Student: The target is a UbiC transcription regulator-associated domain-containing protein from Alphaproteobacteria.

Its sequence is: MLGVYAFFRLERIGGGGLPSADVLSVERLPKPADLPQFGGAGEAHRIRRLRRLDGEPAAVEEIWLDVSRAERLKRQDLSESLYLHYRLALGFSIVRAEDHVAVAPAPDWAPLEFRPPPGTVVGFIERIAWAGDGASAEYSRSWFDPGAARYVTRFR

The starting binder is: MEEQYKKLSPEKKRIFDYLASVLKKLGVSKKVAEEIARDGIDALLKSDDIDDAYDAQYEILGR

Folding the sequences together gives this model.
């Protein structure tokens, strides 16, 4: 089985960190007009998560999955390993991604455990992700605490 | 598979245990879960250091 080359890696300051995630909410919504174009449907599932490294909060994520990929998506059914869930439960794989790395204010909806207060400028990553059929399937925004984590890509 | 698990360093065991917990929660067939678990252990045994071990985990889990 081939791995997911478009993986999303955060590490603790100093390296490592066993990743996990709490799913905060899942809602099916019309796509906001200000999102980049992705997928072909008018609606997406909005998934909000708190990412942890060795149990410590590191990032919050807002992930929009085009509804053509799943008619229904329930919080209690989602794996905290989202791309593995897509492959094994939903039947599609993420095979390509494009990341835009920037800074942005922490979102108002972040749980208190995410230590930077709302409005604090933090690390920010936007991703568009493509499925194996060549269509874009997912758009996401990630806010990471630069005091807790780094976004890591290693070229080998 | 139990014999290969015993060869893992403590940190690599923690990485594998997390993968195993994710597979259990997914509710996939036992056969599919065992295949992915075997791939996970094999990749961890081949990794040269802990950074490679975390890379191997991310290749399976993605996000």
């Amino acid at each position: 089985m081939l791995g997911v080359y478009a993986f999303f890696r955060l590490e603790r300051i100093g390296g490592g960190g066993l990743p996990s995630a709490d799913v905060l909410s899942v809602e099916r919504l019309p796509k906001p007009a200000d999102l980049p174009q992705f997928g072909g449907a008018g609606e997406a599932h909005r998934i909000r998560r708190l990412r942890r490294l060795d149990g410590e909060p590191a990032a919050v994520e807002e992930i929009w999955l085009d509804v053509s990929r799943a008619e229904r998506l329930k919080r209690q059914d989602l794996s905290e390993s989202l791309y593995l869930h897509y492959r094994l439960a939903l039947g599609f794989s993420i095979v390509r991604a494009e990341d835009h790395v920037a800074v942005a204010p922490a979102p108002d909806w972040a749980p208190l455990e995410f230590r930077p207060p709302p409005g604090t400028v933090v690390g920010f990553i936007e991703r568009i992700a493509w499925a194996g059929d060549g269509a874009s399937a997912e758009y996401s925004r990630s806010w990471f605490d630069p005091g807790a984590a780094r976004y890591v890509t290693r070229f080998r | 598979m139990e014999e290969q698990y015993k060869k893992l360093s403590p940190e690599k065991k923690r990485i594998f245990d997390y993968l195993a917990s994710v597979l259990k929660k997914l509710g996939v067939s036992k056969k599919v879960a065992e295949e992915i678990a075997r791939d996970g252990i094999d990749a961890l045994l081949k990794s040269d250091d802990i950074d490679d071990a975390y890379d191997a985990q991310y290749e399976i889990l993605g996000r």

Tutor: Every structure and outcome here is computed, with no measurements behind it.

Student: True or false: L to F at position 61 would outperform the starting binder.

Tutor: False, a tie is predicted. In binder helix 4, L61 makes a backbone hydrogen bond to target S81. The ring instead rests against target S81 and L84, apparently an even trade, so the start remains the parent sequence.

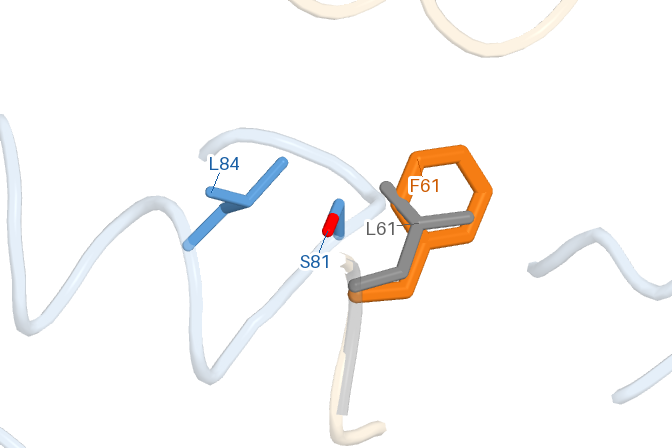
L to F at position 61 near target S81 and L84, with the old side chain gray, the new one orange and target residues blue. Dashes in these pictures mark polar contacts in a single prediction; only those that persist from model to model count as bonds in the text.

Student: Is Y to M at position 58 bad news for binding?

Tutor: Yes, predicted binding suffers. This helix 4 tyrosine lies against target F7, F8, R9 and P19 and hydrogen-bonds to the target's L10 backbone. Methionine has no equivalent donor, which may be why the mutant cannot be placed reliably.

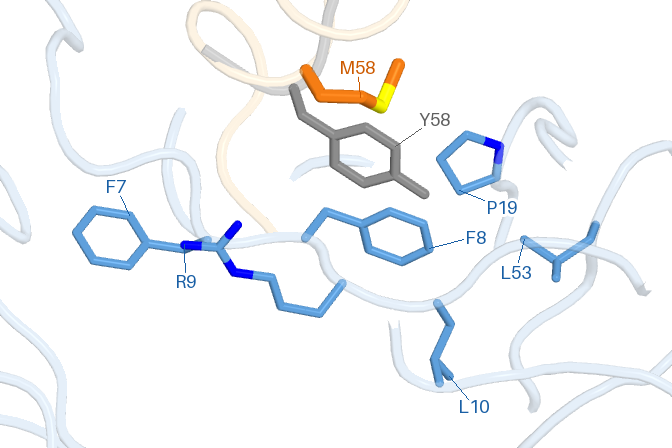
Y to M at position 58, with target F7, F8, R9, L10 and P19.

Student: What happens with G to I at position 62?

Tutor: Predicted binding falls sharply. G62, in the binder's tail, makes a backbone-to-backbone hydrogen bond with target F8. The mutant's placement is uncertain, but a branched side chain plausibly crowds this spot or restricts the backbone.

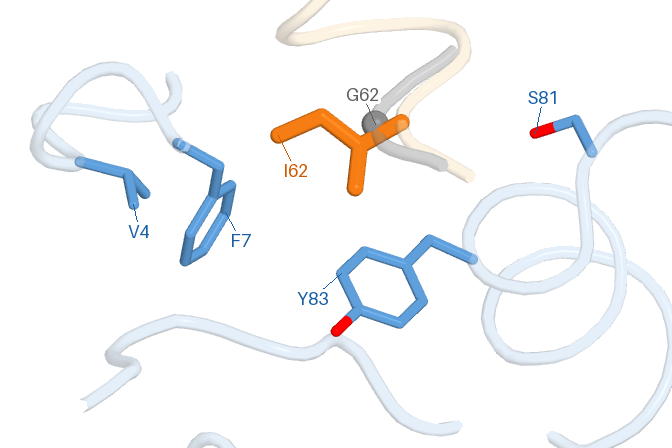
G to I at position 62, with target V4, F7, S81 and Y83.

Student: True or false: R to H at position 63 would beat the parent sequence.

Tutor: False, it is expected to underperform. Despite nearby target arginines, the binder's terminal R63 forms salt bridges with target E61 and E138 and hydrogen bonds with target S140 and S142. Shorter, mostly neutral histidine probably cannot replace these, and it yields no dependable model.

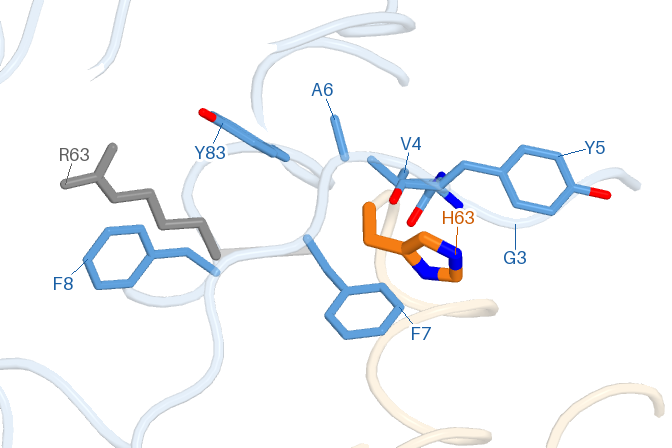
R to H at position 63, laid onto the parent's pose, with target F7, F8 and Y83.

Student: Does K to I at position 25 hurt?

Tutor: Yes, modelled binding weakens. K25, in binder helix 2, pairs with the negative charge of target E80. Isoleucine cannot make that salt bridge, a likely cause, though how the mutant sits is unclear.

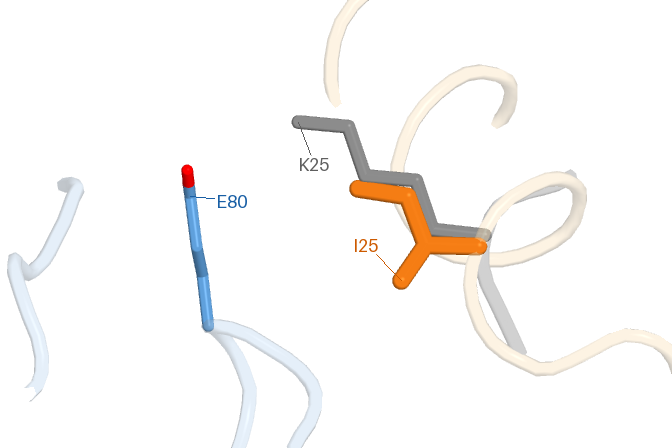
K to I at position 25, with target E80.

Student: What happens with Y to K at position 58?

Tutor: Binding likely goes down, and no trustworthy arrangement emerges. Lysine's slender chain and single amine seem a poor replacement for tyrosine's broad contact and its bond to target L10.

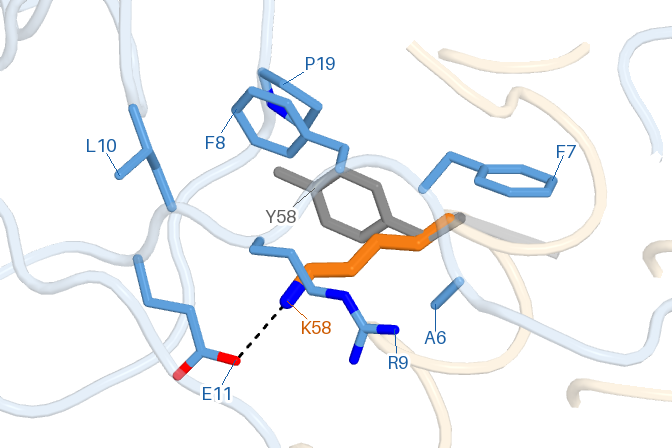
Y to K at position 58, with target F7 through E11 and P19.

Student: True or false: L to Y at position 26 would bind better.

Tutor: False, it is predicted to bind worse. This helix 2 leucine touches target S79, L84 and H85. Tyrosine hydrogen-bonds to target S79 and H85 and reaches L88 and A89, but leaves L84. That hydrophobic fit may matter more than the added bonds.

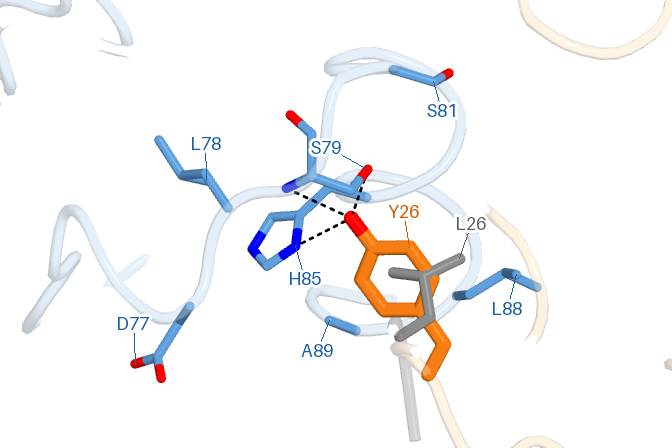
L to Y at position 26, with target S79, H85, L88 and A89.

Student: Is I to V at position 15 harmful?

Tutor: Yes, expected binding drops, with no settled placement. I15, in helix 2, only grazes target L18, so its contacts hardly explain the loss.

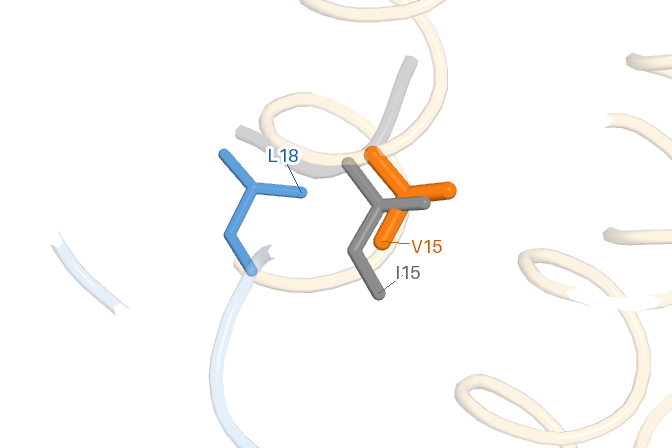
I to V at position 15, with target L18.

Student: What does D to A at position 39 do?

Tutor: Binding likely stays put. Neither residue at this helix 3 position keeps in touch with the target, and the shifts elsewhere bring no net benefit. The parent sequence stays.

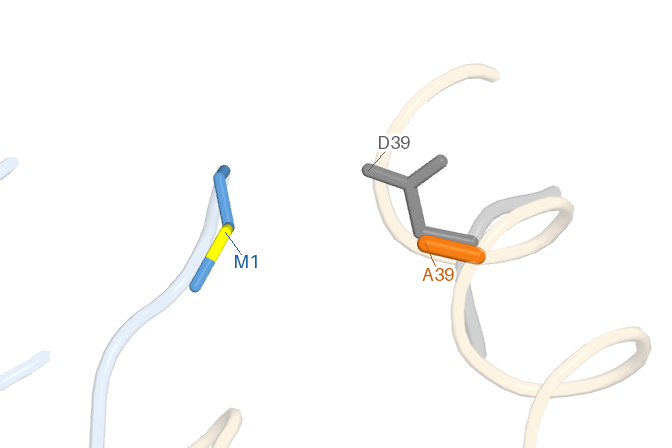
D to A at position 39, with target M1.

Student: True or false: E to L at position 59 would outperform the parent sequence.

Tutor: False, it underperforms in the prediction. E59, in helix 4, leans on target F7, and leucine touches both that and target V4. The added hydrophobic contact doesn't explain a loss, though leucine's branched bulk may fit awkwardly.

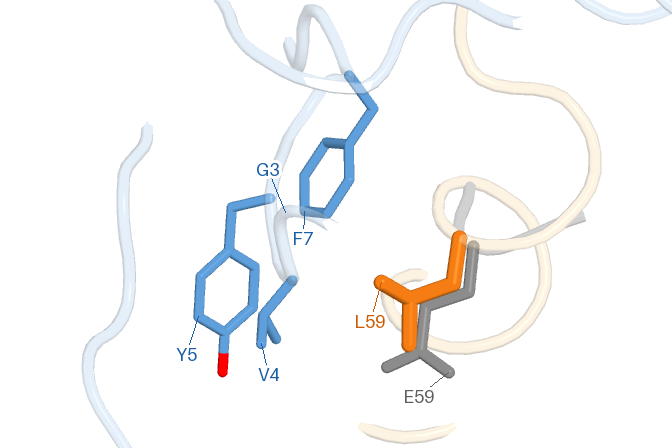
E to L at position 59, with target V4 and F7.

Student: Is Y to V at position 54 bad news?

Tutor: Yes, computed binding suffers. This helix 4 ring covers target G16, G17 and L18, while its backbone bonds to target R9. Glycines leave a flat surface that suits a ring. Valine is probably too short to cover it, though its placement is unresolved.

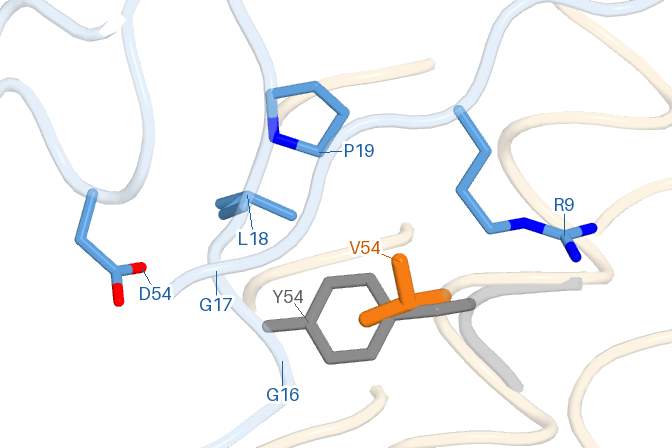
Y to V at position 54, with target R9, G16, G17 and L18.

Student: What happens with D to N at position 51?

Tutor: Predicted binding holds steady. D51, in helix 4, forms a salt bridge with target R154 but sits near negative target E11. Asparagine gives up both attraction and repulsion, still touches R154 and adds a backbone bond to target R9. These effects may cancel, and the substitution is not kept.

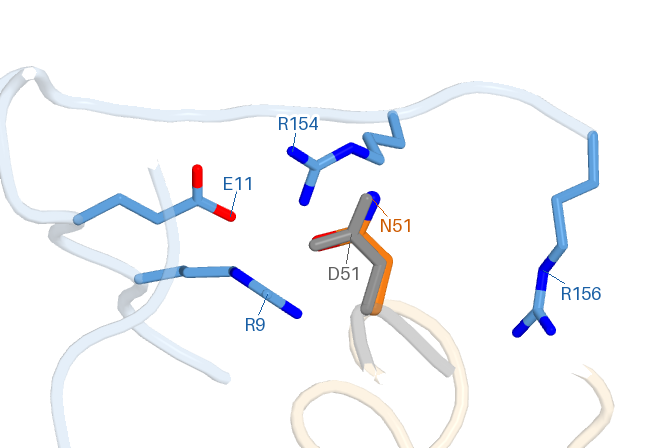
D to N at position 51, with target R9, E11 and R154.

Student: True or false: L to F at position 23 would bind better.

Tutor: False, the two are expected to tie, so the parent sequence stands. This helix 2 leucine skims target L84 and L88. Phenylalanine meets L84 more fully, but binder Y18 loses its hydrogen bond to target E80, perhaps offsetting the gain.

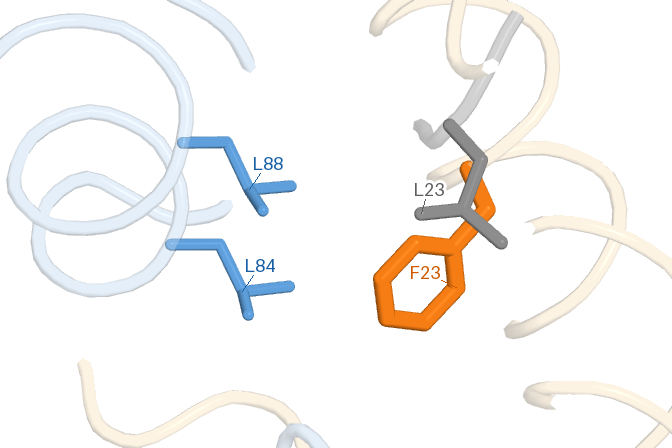
L to F at position 23, with target L84 and L88.

Student: Does Y to R at position 58 hurt?

Tutor: No, predicted binding rises, and this mutant becomes the parent sequence. Arginine gives up tyrosine's packing but keeps the hydrogen bond to the target's L10 backbone, adds one to target G17 and forms a salt bridge with target E11. Binder D55 meanwhile loses its bridges to target R154 and R156. Since lysine fares worse, arginine's reach and branched donor group probably matter beyond charge alone.

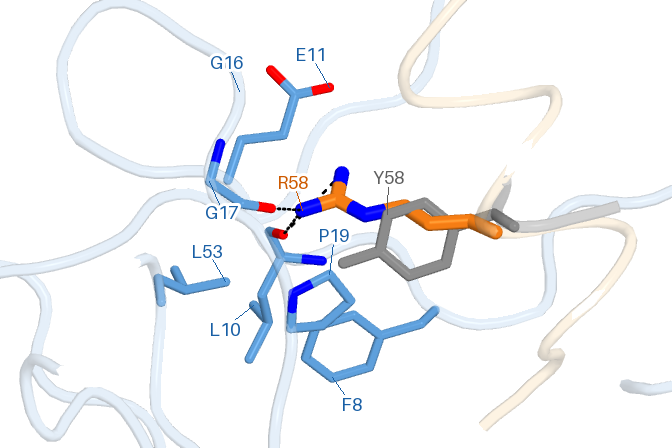
Y to R at position 58, with target L10, E11 and G17.

Student: What happens with Q to L at position 57?

Tutor: Binding likely goes up, and the substitution is carried forward. Both residues only brush target L18 and P19 from helix 4, so direct contacts explain little. Binder R58 now also rests against target E11, and leucine may steady the helix.

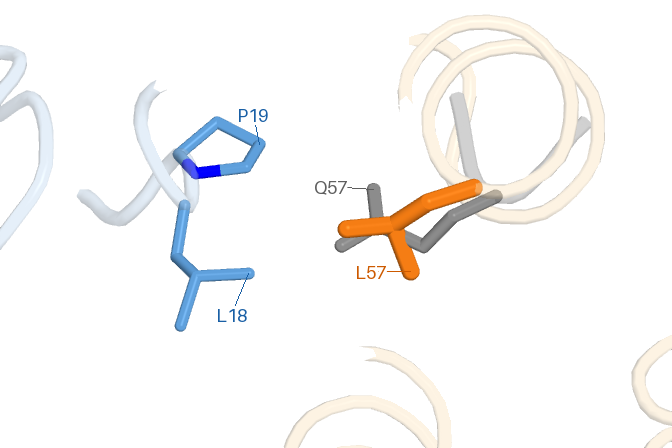
Q to L at position 57, with target L18 and P19.

Student: True or false: G to I at position 62 would outperform this parent sequence.

Tutor: False, it is predicted to do far worse, again without a credible placement. Here G62 only lightly touches target F7, F8 and Y83, suggesting that its value lies in smallness or flexibility.

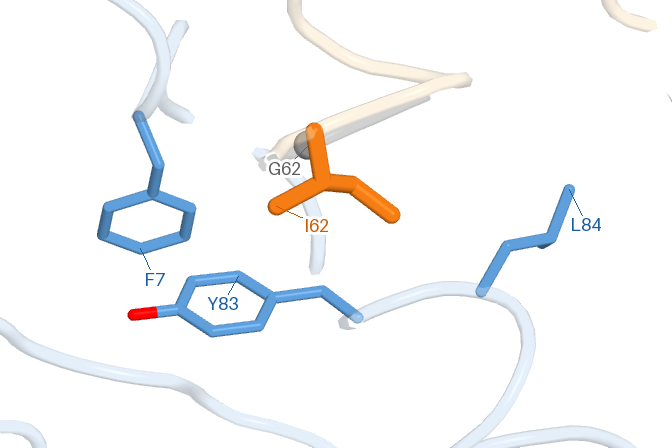
G to I at position 62, with target F7, Y83 and L84.

Student: Is E to A at position 59 bad news?

Tutor: No, modelled binding rises, giving a new parent sequence. Glutamate here lies against target Y5 and A6, whereas alanine just skims target G3, V4 and F7. Binder R58 gains contact with F7, and binder G62 regains its backbone bond to target F8. Given leucine's earlier loss, a small side chain may let these neighbors settle.

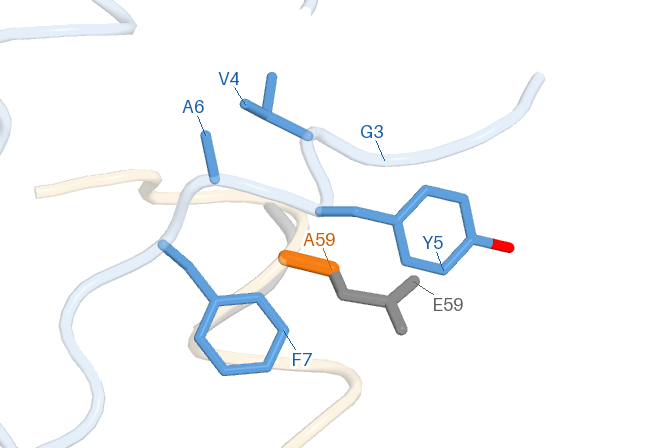
E to A at position 59, with target G3 through F7.

Student: What happens with Y to A at position 18?

Tutor: Predicted binding drops steeply. From helix 2, Y18 covers target L18 and P19 and hydrogen-bonds to the P19 backbone. Alanine keeps only the L18 contact, so the ring and hydroxyl together appear to form an anchor.

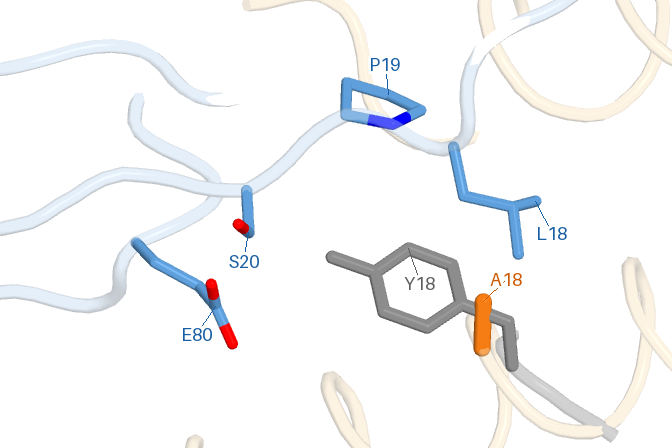
Y to A at position 18, with target L18 and P19.

Student: True or false: R to L at position 58 would beat the parent sequence.

Tutor: False, it is expected to underperform. Leucine touches target F7 and R9 and escapes repulsion from target R154, but loses the salt bridge to target E11. Hydrophobic contact alone seems insufficient here.

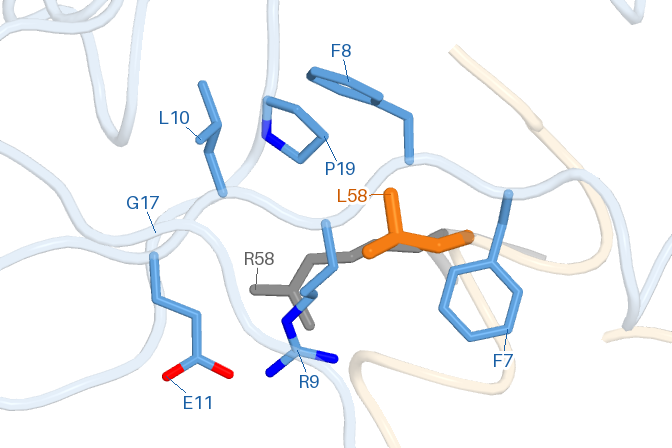
R to L at position 58, with target F7, R9 and E11.

Student: Which design is best overall?

Tutor: The one combining Q to L at position 57, Y to R at position 58 and E to A at position 59. It is predicted to bind far better than the start, with a confidently modelled interface.

Its sequence is: MEEQYKKLSPEKKRIFDYLASVLKKLGVSKKVAEEIARDGIDALLKSDDIDDAYDALRAILGR

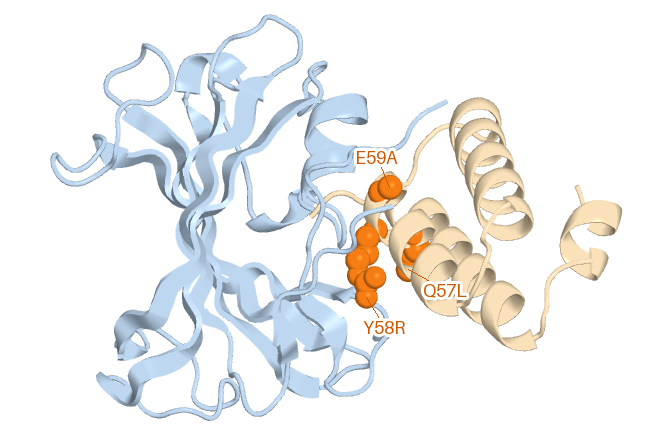
The final complex, with the target pale blue, the binder pale orange and the changed side chains as orange spheres.

Student: What does this target want from a binder?

Tutor: The predictions favor binder tyrosines at 18 and 54, covering the target's G16 to P19 stretch, and positive side chains facing its acids: K25 for target E80, R58 for target E11, and R63 for target E61 and E138. They prefer glycine at 62 and alanine at 59, near target F7 and F8, along with isoleucine at 15, leucine at 57, and leucine at 26 against target L84. Binder positions 23, 39, 51 and 61 tolerate the substitutions tried.

They disfavor shrinking those tyrosines, removing those charges, putting methionine, lysine or leucine at 58, and placing branched bulk at 59 or 62. Extra contacts alone, as with tyrosine at 26, do not ensure better predicted binding.